# Designing an antibody against a DUF4286 family protein

The target is a DUF4286 family protein: MYIYNTTFCLEDSALDDWKSWLDEQYIPMMTADGSFTDVRIFRVLAENAGDSFSISVQFSVEALVNVQRWQKEKEQQMALDITRRFGTKVLYFSTVLEVLV

The starting antibody Fv (chains numbered sequentially and prefixed H: and L:, with target residues unprefixed): VH: QVQLVQSGAEVKKPGASVKVSCKASGYTISKYGTHWVRQAPGQRLEWMGDISKLFDKAGYNQKFKGRVTITRDTSASTAYMELSSLRSEDTAVYYCARGKNNAFDSWGQGTLVTVSS VL: DIVMTQSPLSLPVTPGEPASISCRSRQSLLRSNRNTYFAWYLQKPGQSPQLLIYKVSNRFSGVPDRFSGSGSGTDFTLKISRVEAEDVGVYYCFQDSGAINTFGGGTKLEIK

Predicted structure:
């Protein structure tokens, strides 16, 4: 069992539009074929947030091959869509976590 | 206090590239976005792109996609804009500016780039 | 891209008199968070642009209080209560509502 984590780094001015995109585009896209499930969303607590902040969006995934397939087939288009909608006001990075015990 | 100082004027031939520098002082360059704006003679200001305070990631106006590269050297407190495959219509003054409050609160002095055969 | 249209294109003014510059966007600049990311710049002859007003109505530091901004949605106005000789230049409206920033075409303020 793995967790596919994507941390979105946002400027304050993009937050509400990003929330709309998250709910209407991102989560439906990620869960469409059943590979990614059980979404959880966290605000990352940071001492120097300023006029920006970070939100972790995590999905459960059973196999690494599903993450690799997503990254090959979908991630580049998602990155383009983010850039088109938000420019540099929304950036992200992803990590894969293995569930231990 | 806050100051942006750009590199000097350039004369280029069509097809060449130009790289303009923008040195920031009075603030930490990585804490703010740096934007590039150009102005052709007699024309309006035109936003070209920026480099984000988030992850040193650049974003571009689609009009310039593939021809512009924006970078930042934090240790030198300097941002750069490189425009390739120059055309005569790229003749303009190029400005860098600091982004704050969704506006540009400090501007460089401008760099004239002339593209002629 | 959000097209920004300014009027008038040229504005001759007698010193001491008021001036008003309009900017219209082709689509609403009101964001889902109810904020409007709209600014005014002045470019004096031979100089770089300088920020006057940000977020519709906030004067930037050092800008005289004779400058005021107002508006909402698609219609925005910059007012100068009493024009001074140093106010000569081109005024640009500006929006930062999405991925692409755009400027208006400019309004040239001149002393008659």

All structures and outcomes here are computed rather than measured, with each effect drawn from a comparison of predicted interfaces.

1. Problem: H:Ser52, in CDR-H2, rests against the target's Thr88. What does H:S52K do? Solution: The variant is predicted to bind far more weakly than the starting design, which remains the running best. No reliable pose emerges, so the new contacts are unknown. A long, charged lysine probably does not fit where the small serine sits.

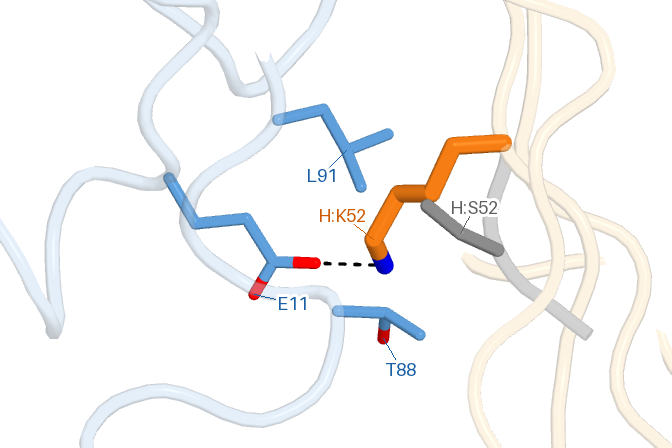
H:S52K, with the old side chain in gray, the new one in orange, and target residues Glu11, Thr88 and Leu91 in blue. Each close-up shows one of several predicted models, with close polar atoms joined by dashes; the text counts only contacts that most of the models share.

2. Problem: L:Arg31 in CDR-L1 forms a salt bridge with Asp17, and L:Gly98 in CDR-L3 hydrogen-bonds to Lys89 through its backbone. How do L:R31L and L:G98H fare together? Solution: The calculation strongly disfavors the pair and cannot place the antibody with confidence. Leucine cannot form a salt bridge, and histidine may strain or crowd the loop, so either change could be responsible.

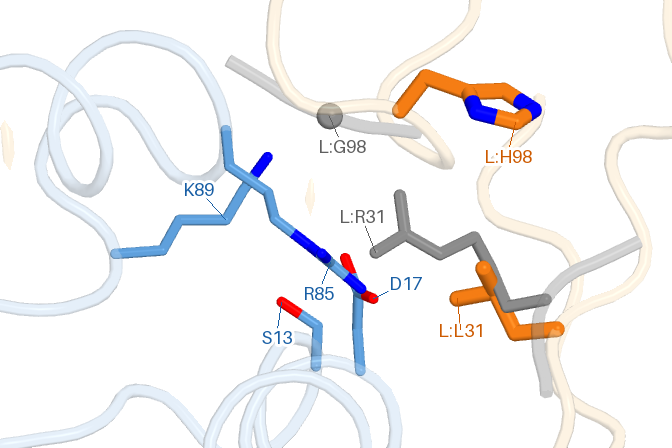
L:G98H and L:R31L laid onto the earlier pose, with Ser13, Asp17, Arg85 and Lys89.

3. Problem: H:Lys57 in CDR-H2 lies against Leu91, while H:Gly99 in CDR-H3 has no lasting target contact. What follows from H:K57A with H:G99H? Solution: This variant is predicted to bind more tightly and becomes the running best. H:Ala57 still meets Leu91, and H:His99 grazes Glu11 and Asp51. H:Lys53 gains a hydrogen bond to the target's Ser52, while H:Asn102 loses one to Ser13. L:Arg31 trades its Asp17 salt bridge for contacts with Asp16 and the Ser13 backbone. A methyl group seems enough beside Leu91, though neither change can be credited alone.

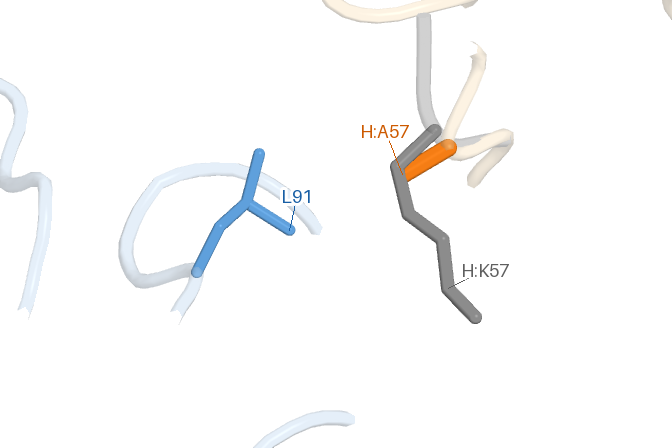
H:K57A beside the target's Leu91.

4. Problem: H:Lys53 makes a salt bridge with Asp51 and bonds to the target's Ser52, while H:His99 skims Glu11 and Asp51. What about H:K53N plus H:H99Y? Solution: Predicted binding is weaker. H:Asn53 bonds to the Ala49 backbone instead, and H:Tyr99 stays peripheral. The salt bridge from L:Asp96 to Lys89 also disappears, so lost charge pairing is a plausible cause.

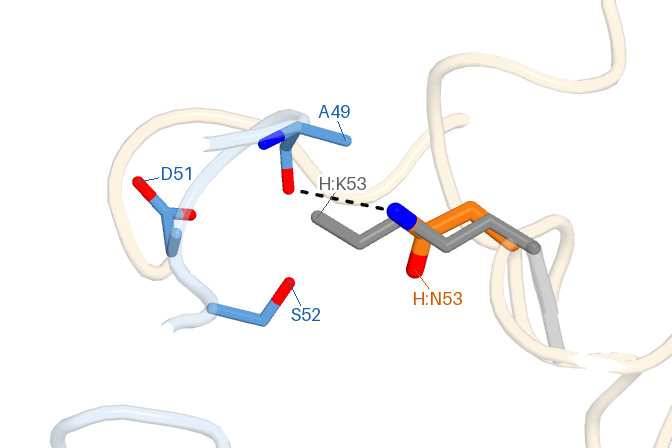
H:K53N with the target's Ala49, Asp51 and Ser52.

5. Problem: H:Phe55 in CDR-H2 sits against Leu91 and Phe93. What happens when H:F55Y is combined with H:H99G, which removes the lightly touching histidine? Solution: The calculation disfavors the combination. The pose shifts, H:Tyr55 meets Cys9 and Leu91 but leaves Phe93, and CDR-L1 loses contacts with Asp16. The added hydroxyl may suit this hydrophobic patch poorly, or the histidine may matter more than its contacts suggest.

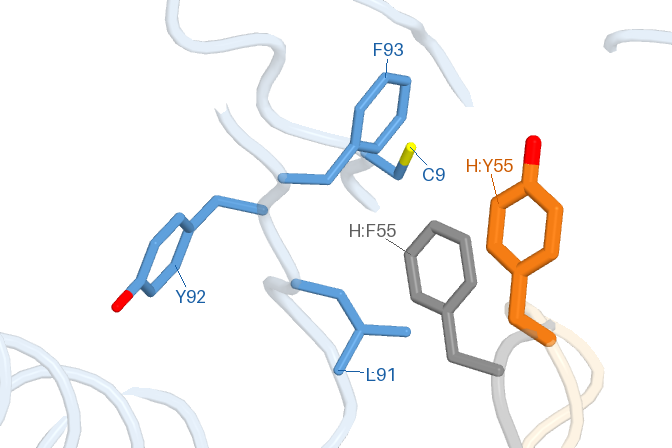
H:F55Y with Cys9, Leu91, Tyr92 and Phe93.

6. Problem: H:Phe55 covers Leu91 and Phe93, and H:Asn102 in CDR-H3 just reaches Glu11, Ser13 and Asp51. What comes of enlarging both through H:F55W and H:N102Q? Solution: The variant is predicted to bind more weakly. Yet H:Trp55 spreads across Cys9, Leu91, Tyr92 and Phe93, while H:Gln102 leans on Ser13 and hydrogen-bonds to Asp51. These broader contacts do not explain the result.

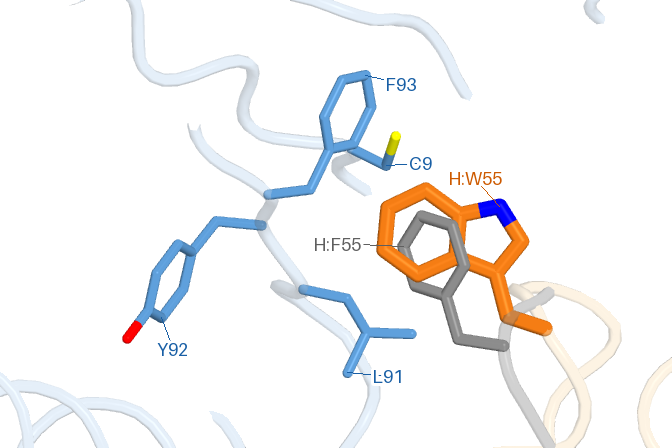
H:F55W with Cys9, Leu91, Tyr92 and Phe93.

7. Problem: In CDR-L1, L:Asn33 brushes Asp12, and L:Tyr37 lies against the helical residues Asp12 and Ser13. How do L:N33P and L:Y37H perform? Solution: Modelled binding is much weaker. L:Pro33 has no stable contact, L:His37 keeps only Ser13, and L:Arg31 returns from Ser13 and Asp16 to Asp17. Proline may distort the loop, while the smaller ring likely covers less of the helix.

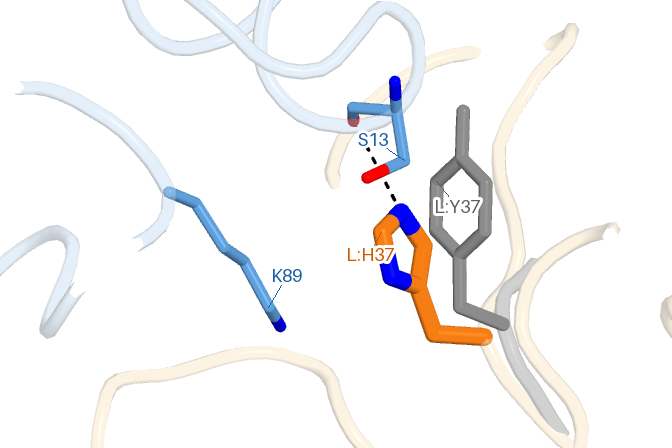
L:Y37H with Ser13 and Lys89, the old binder laid onto the new pose.

8. Problem: The ring of H:Phe55 contacts Leu91 and Phe93. What does H:F55P do on its own? Solution: The change is disfavored by the calculation. H:Pro55 reaches only Leu91, and neighboring H:Leu54 loses Cys9. This single change shows that the position matters, probably because proline offers less hydrophobic surface and constrains the backbone.

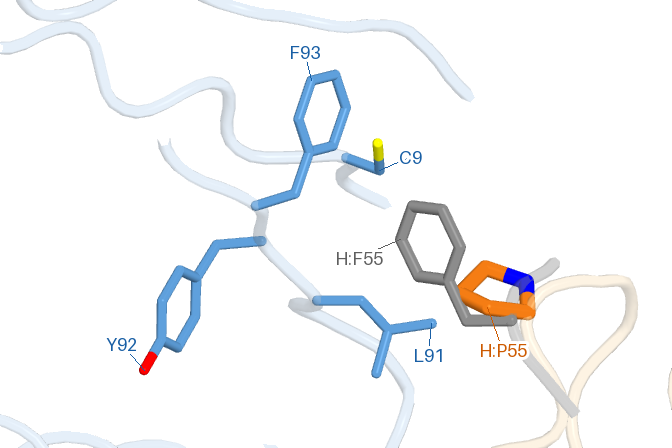
H:F55P with Cys9, Leu91, Tyr92 and Phe93.

9. Problem: L:Tyr37 rests on Asp12 and Ser13, and L:Ser97 in CDR-L3 lightly touches Ser13 and Lys89. What is the effect of L:Y37F with L:S97W? Solution: The variant is expected to bind more weakly. The antibody shifts, L:Phe37 retains only Ser13, and L:Trp97 merely grazes Arg85. Either the missing hydroxyl or the bulky tryptophan could unsettle the light chain's fit.

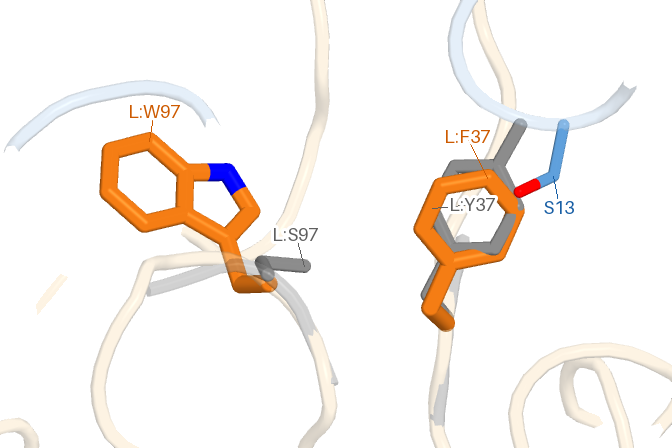
L:Y37F and L:S97W with Ser13, the old binder laid onto the new pose.

10. Problem: H:Leu54 in CDR-H2 touches Cys9, while L:Arg34 in CDR-L1 has no consistent partner on the target. Where do H:L54K and L:R34G lead? Solution: The calculation favors this variant, making it the running best. H:Lys54 lies against Leu91, L:Gly34 stays out of contact, and H:Lys53 loses its bond to the target's Ser52. The contacts offer no clear explanation. Lysine's charge might suit a surface bearing Glu11 and Asp51, or glycine might relax CDR-L1.

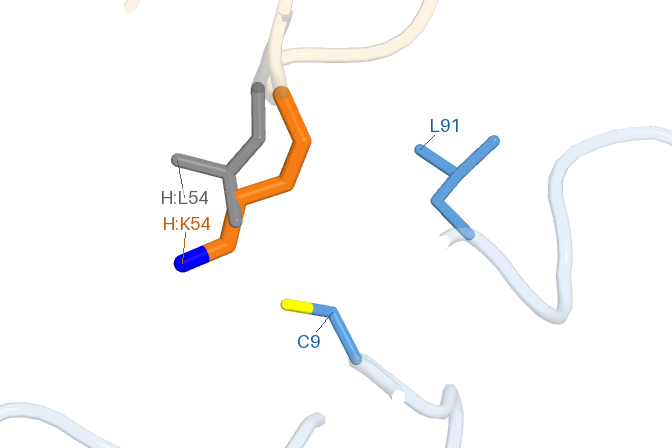
H:L54K with Cys9 and Leu91.

11. Problem: H:Lys54 now contacts Leu91, and H:His99 just reaches Glu11. How does H:K54Y with H:H99Y compare? Solution: It is predicted to bind more weakly. H:Tyr54 covers Cys9 and Leu91, and H:Tyr99 skims Glu11 and Ser13. However, H:Ser52 loses Thr88 and H:Lys53 loses its Asp51 salt bridge, suggesting that the new rings are accommodated at the expense of existing CDR-H2 contacts.

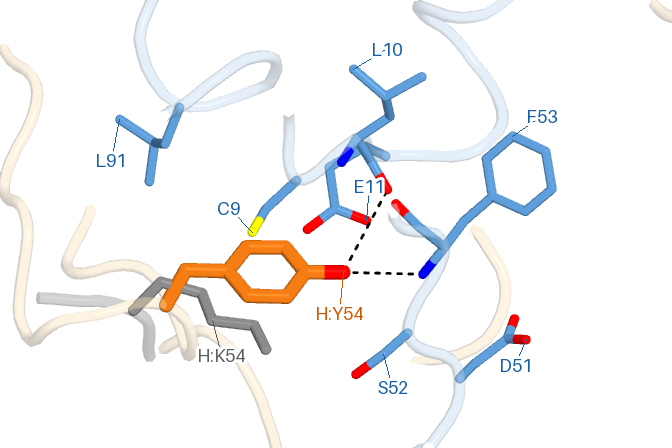
H:K54Y with target residues including Cys9, Glu11, Asp51 and Leu91.

12. Problem: With H:Lys54 still on Leu91 and H:His99 near Glu11, what do H:K54R and H:H99Y do? Solution: The pair is disfavored by the calculation. H:Arg54 contacts Cys9 instead, and H:Tyr99 remains marginal. Hydrogen bonds appear elsewhere, but the salt bridge from L:Asp96 to Lys89 is lost. Every variant containing H:Tyr99 has fallen behind, so the tyrosine could be responsible as easily as the arginine.

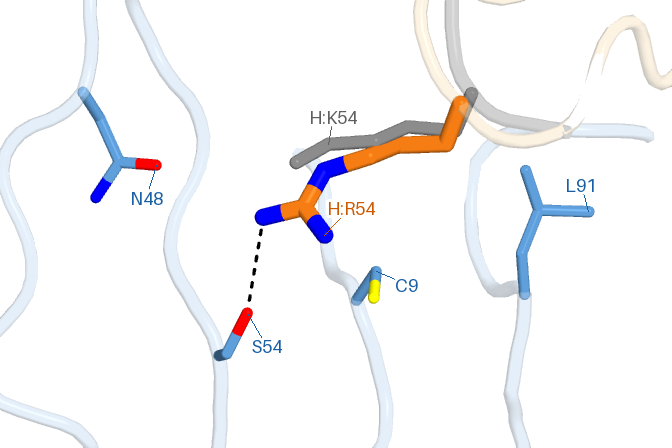
H:K54R with the target's Cys9, Asn48, Ser54 and Leu91.

13. Problem: L:Val56, in CDR-L2, makes no lasting contact with the target. What does L:V56G do? Solution: The variant is predicted to bind more tightly and takes over as the running best. L:Gly56 is also out of contact, but L:Tyr37 gains a hydrogen bond to Asp12. The effect appears indirect: removing the branched side chain may let the tyrosine settle against the helix.

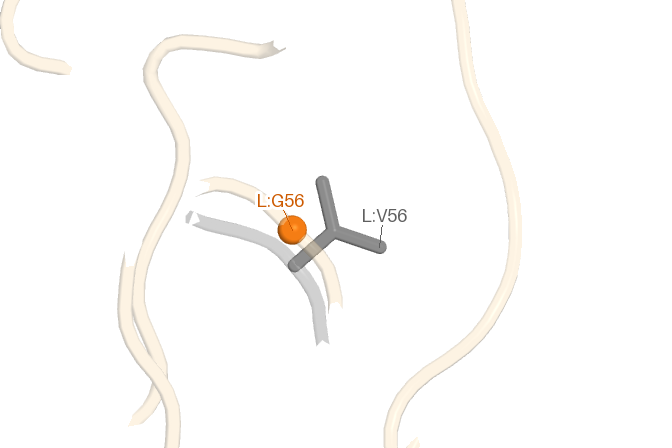
L:V56G, with no target residue close enough to be drawn.

14. Problem: H:Asp50 in CDR-H2 both hydrogen-bonds to Thr88 and presses against it, while L:Ala99 in CDR-L3 touches Phe86. What results from H:D50S and L:A99T? Solution: Computed binding is far weaker. H:Ser50 keeps a hydrogen bond to Thr88 but loses the packing, and L:Thr99 leaves Phe86 to lean on Arg85 and bond to its backbone. Close fit around Phe86 and Thr88 seems to matter more than an added hydrogen bond, though the changes cannot be separated.

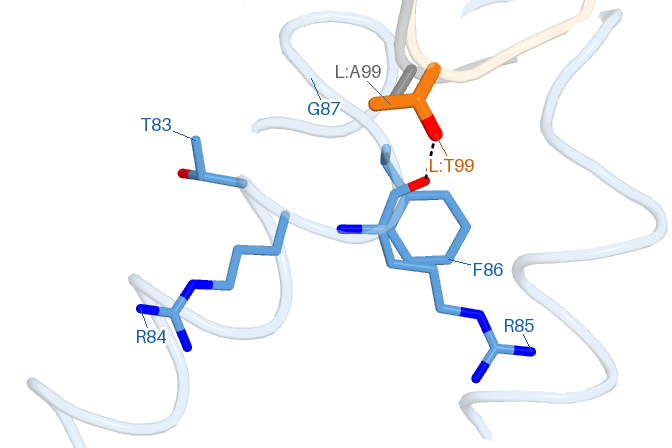
L:A99T with the target stretch from Thr83 to Gly87.

15. Problem: L:Asn33 grazes Asp12, while L:Tyr37 bonds to Asp12 and covers both it and Ser13. How do L:N33Q and L:Y37W fare? Solution: The calculation disfavors them. L:Gln33 makes no stable contact, and L:Trp37 keeps the packing without the hydrogen bond. H:Asn102 bonds to Asp12 instead, which apparently does not compensate.

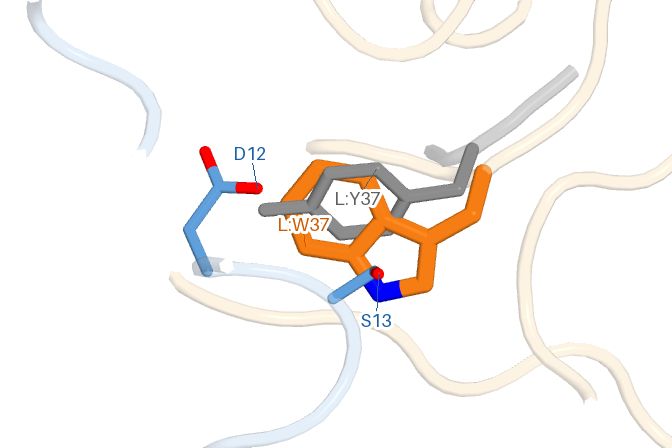
L:Y37W with Asp12 and Ser13.

16. Problem: H:Asn101 in CDR-H3 brushes Asp51, and L:Tyr37 holds Asp12 and Ser13. What about H:N101F with L:Y37H? Solution: This variant is predicted to bind more weakly. H:Phe101 still only brushes Asp51, and L:His37 keeps the packing but not the hydrogen bond. H:Asn102 and L:Asn35 gain bonds to Asp12, while L:Asp96 loses its Lys89 salt bridge. That loss and the missing tyrosine may outweigh the new bonds.

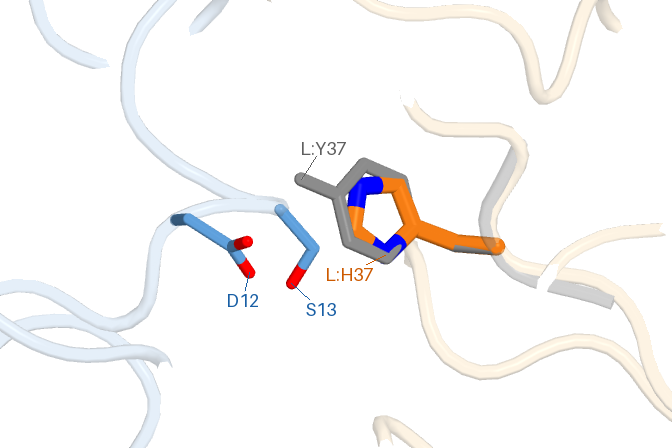
L:Y37H with Asp12 and Ser13.

The overall best is variant 13, which carries H:L54K, H:K57A, H:G99H, L:R34G and L:V56G. It has a confidently modelled interface and is predicted to bind far more tightly than the starting design.

Its sequence is: VH: QVQLVQSGAEVKKPGASVKVSCKASGYTISKYGTHWVRQAPGQRLEWMGDISKKFDAAGYNQKFKGRVTITRDTSASTAYMELSSLRSEDTAVYYCARHKNNAFDSWGQGTLVTVSS VL: DIVMTQSPLSLPVTPGEPASISCRSRQSLLRSNGNTYFAWYLQKPGQSPQLLIYKGSNRFSGVPDRFSGSGSGTDFTLKISRVEAEDVGVYYCFQDSGAINTFGGGTKLEIK

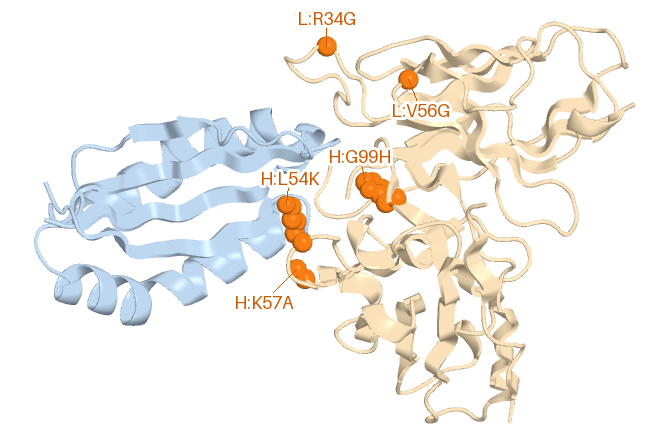
The final complex, with the target in pale blue, the binder in pale orange and the side chains that differ from the start as orange spheres.

On the heavy chain, the predictions favor a close-fitting CDR-H2. Short polar side chains at H:Asp50 and H:Ser52 meet Thr88, and a positive charge at H:Lys53 pairs with Asp51. The plain aromatic ring of H:Phe55 covers Cys9, Leu91 and Phe93, with H:Lys54 and the small H:Ala57 also resting on Leu91.

On the light chain, they favor hydrogen-bonding side chains along the target helix: L:Tyr37 at Asp12 and Ser13, L:Arg31 at Ser13 and Asp16, and L:Ser32 at Asp16. L:Gly56 appears to help indirectly. The acidic L:Asp96, the L:Gly98 backbone and the polar L:Asn101 hold Lys89, while the small L:Ala99 fits against Phe86.

The calculations argue most directly against lysine in place of H:Ser52 and proline in place of H:Phe55. Paired changes give less certain warnings against replacing L:Tyr37, enlarging H:Phe55, exchanging H:His99 for tyrosine, or disturbing the residues that meet Phe86, Thr88 and Lys89. Overall, the predictions favor preserving this fit over adding larger side chains to reach more of the target.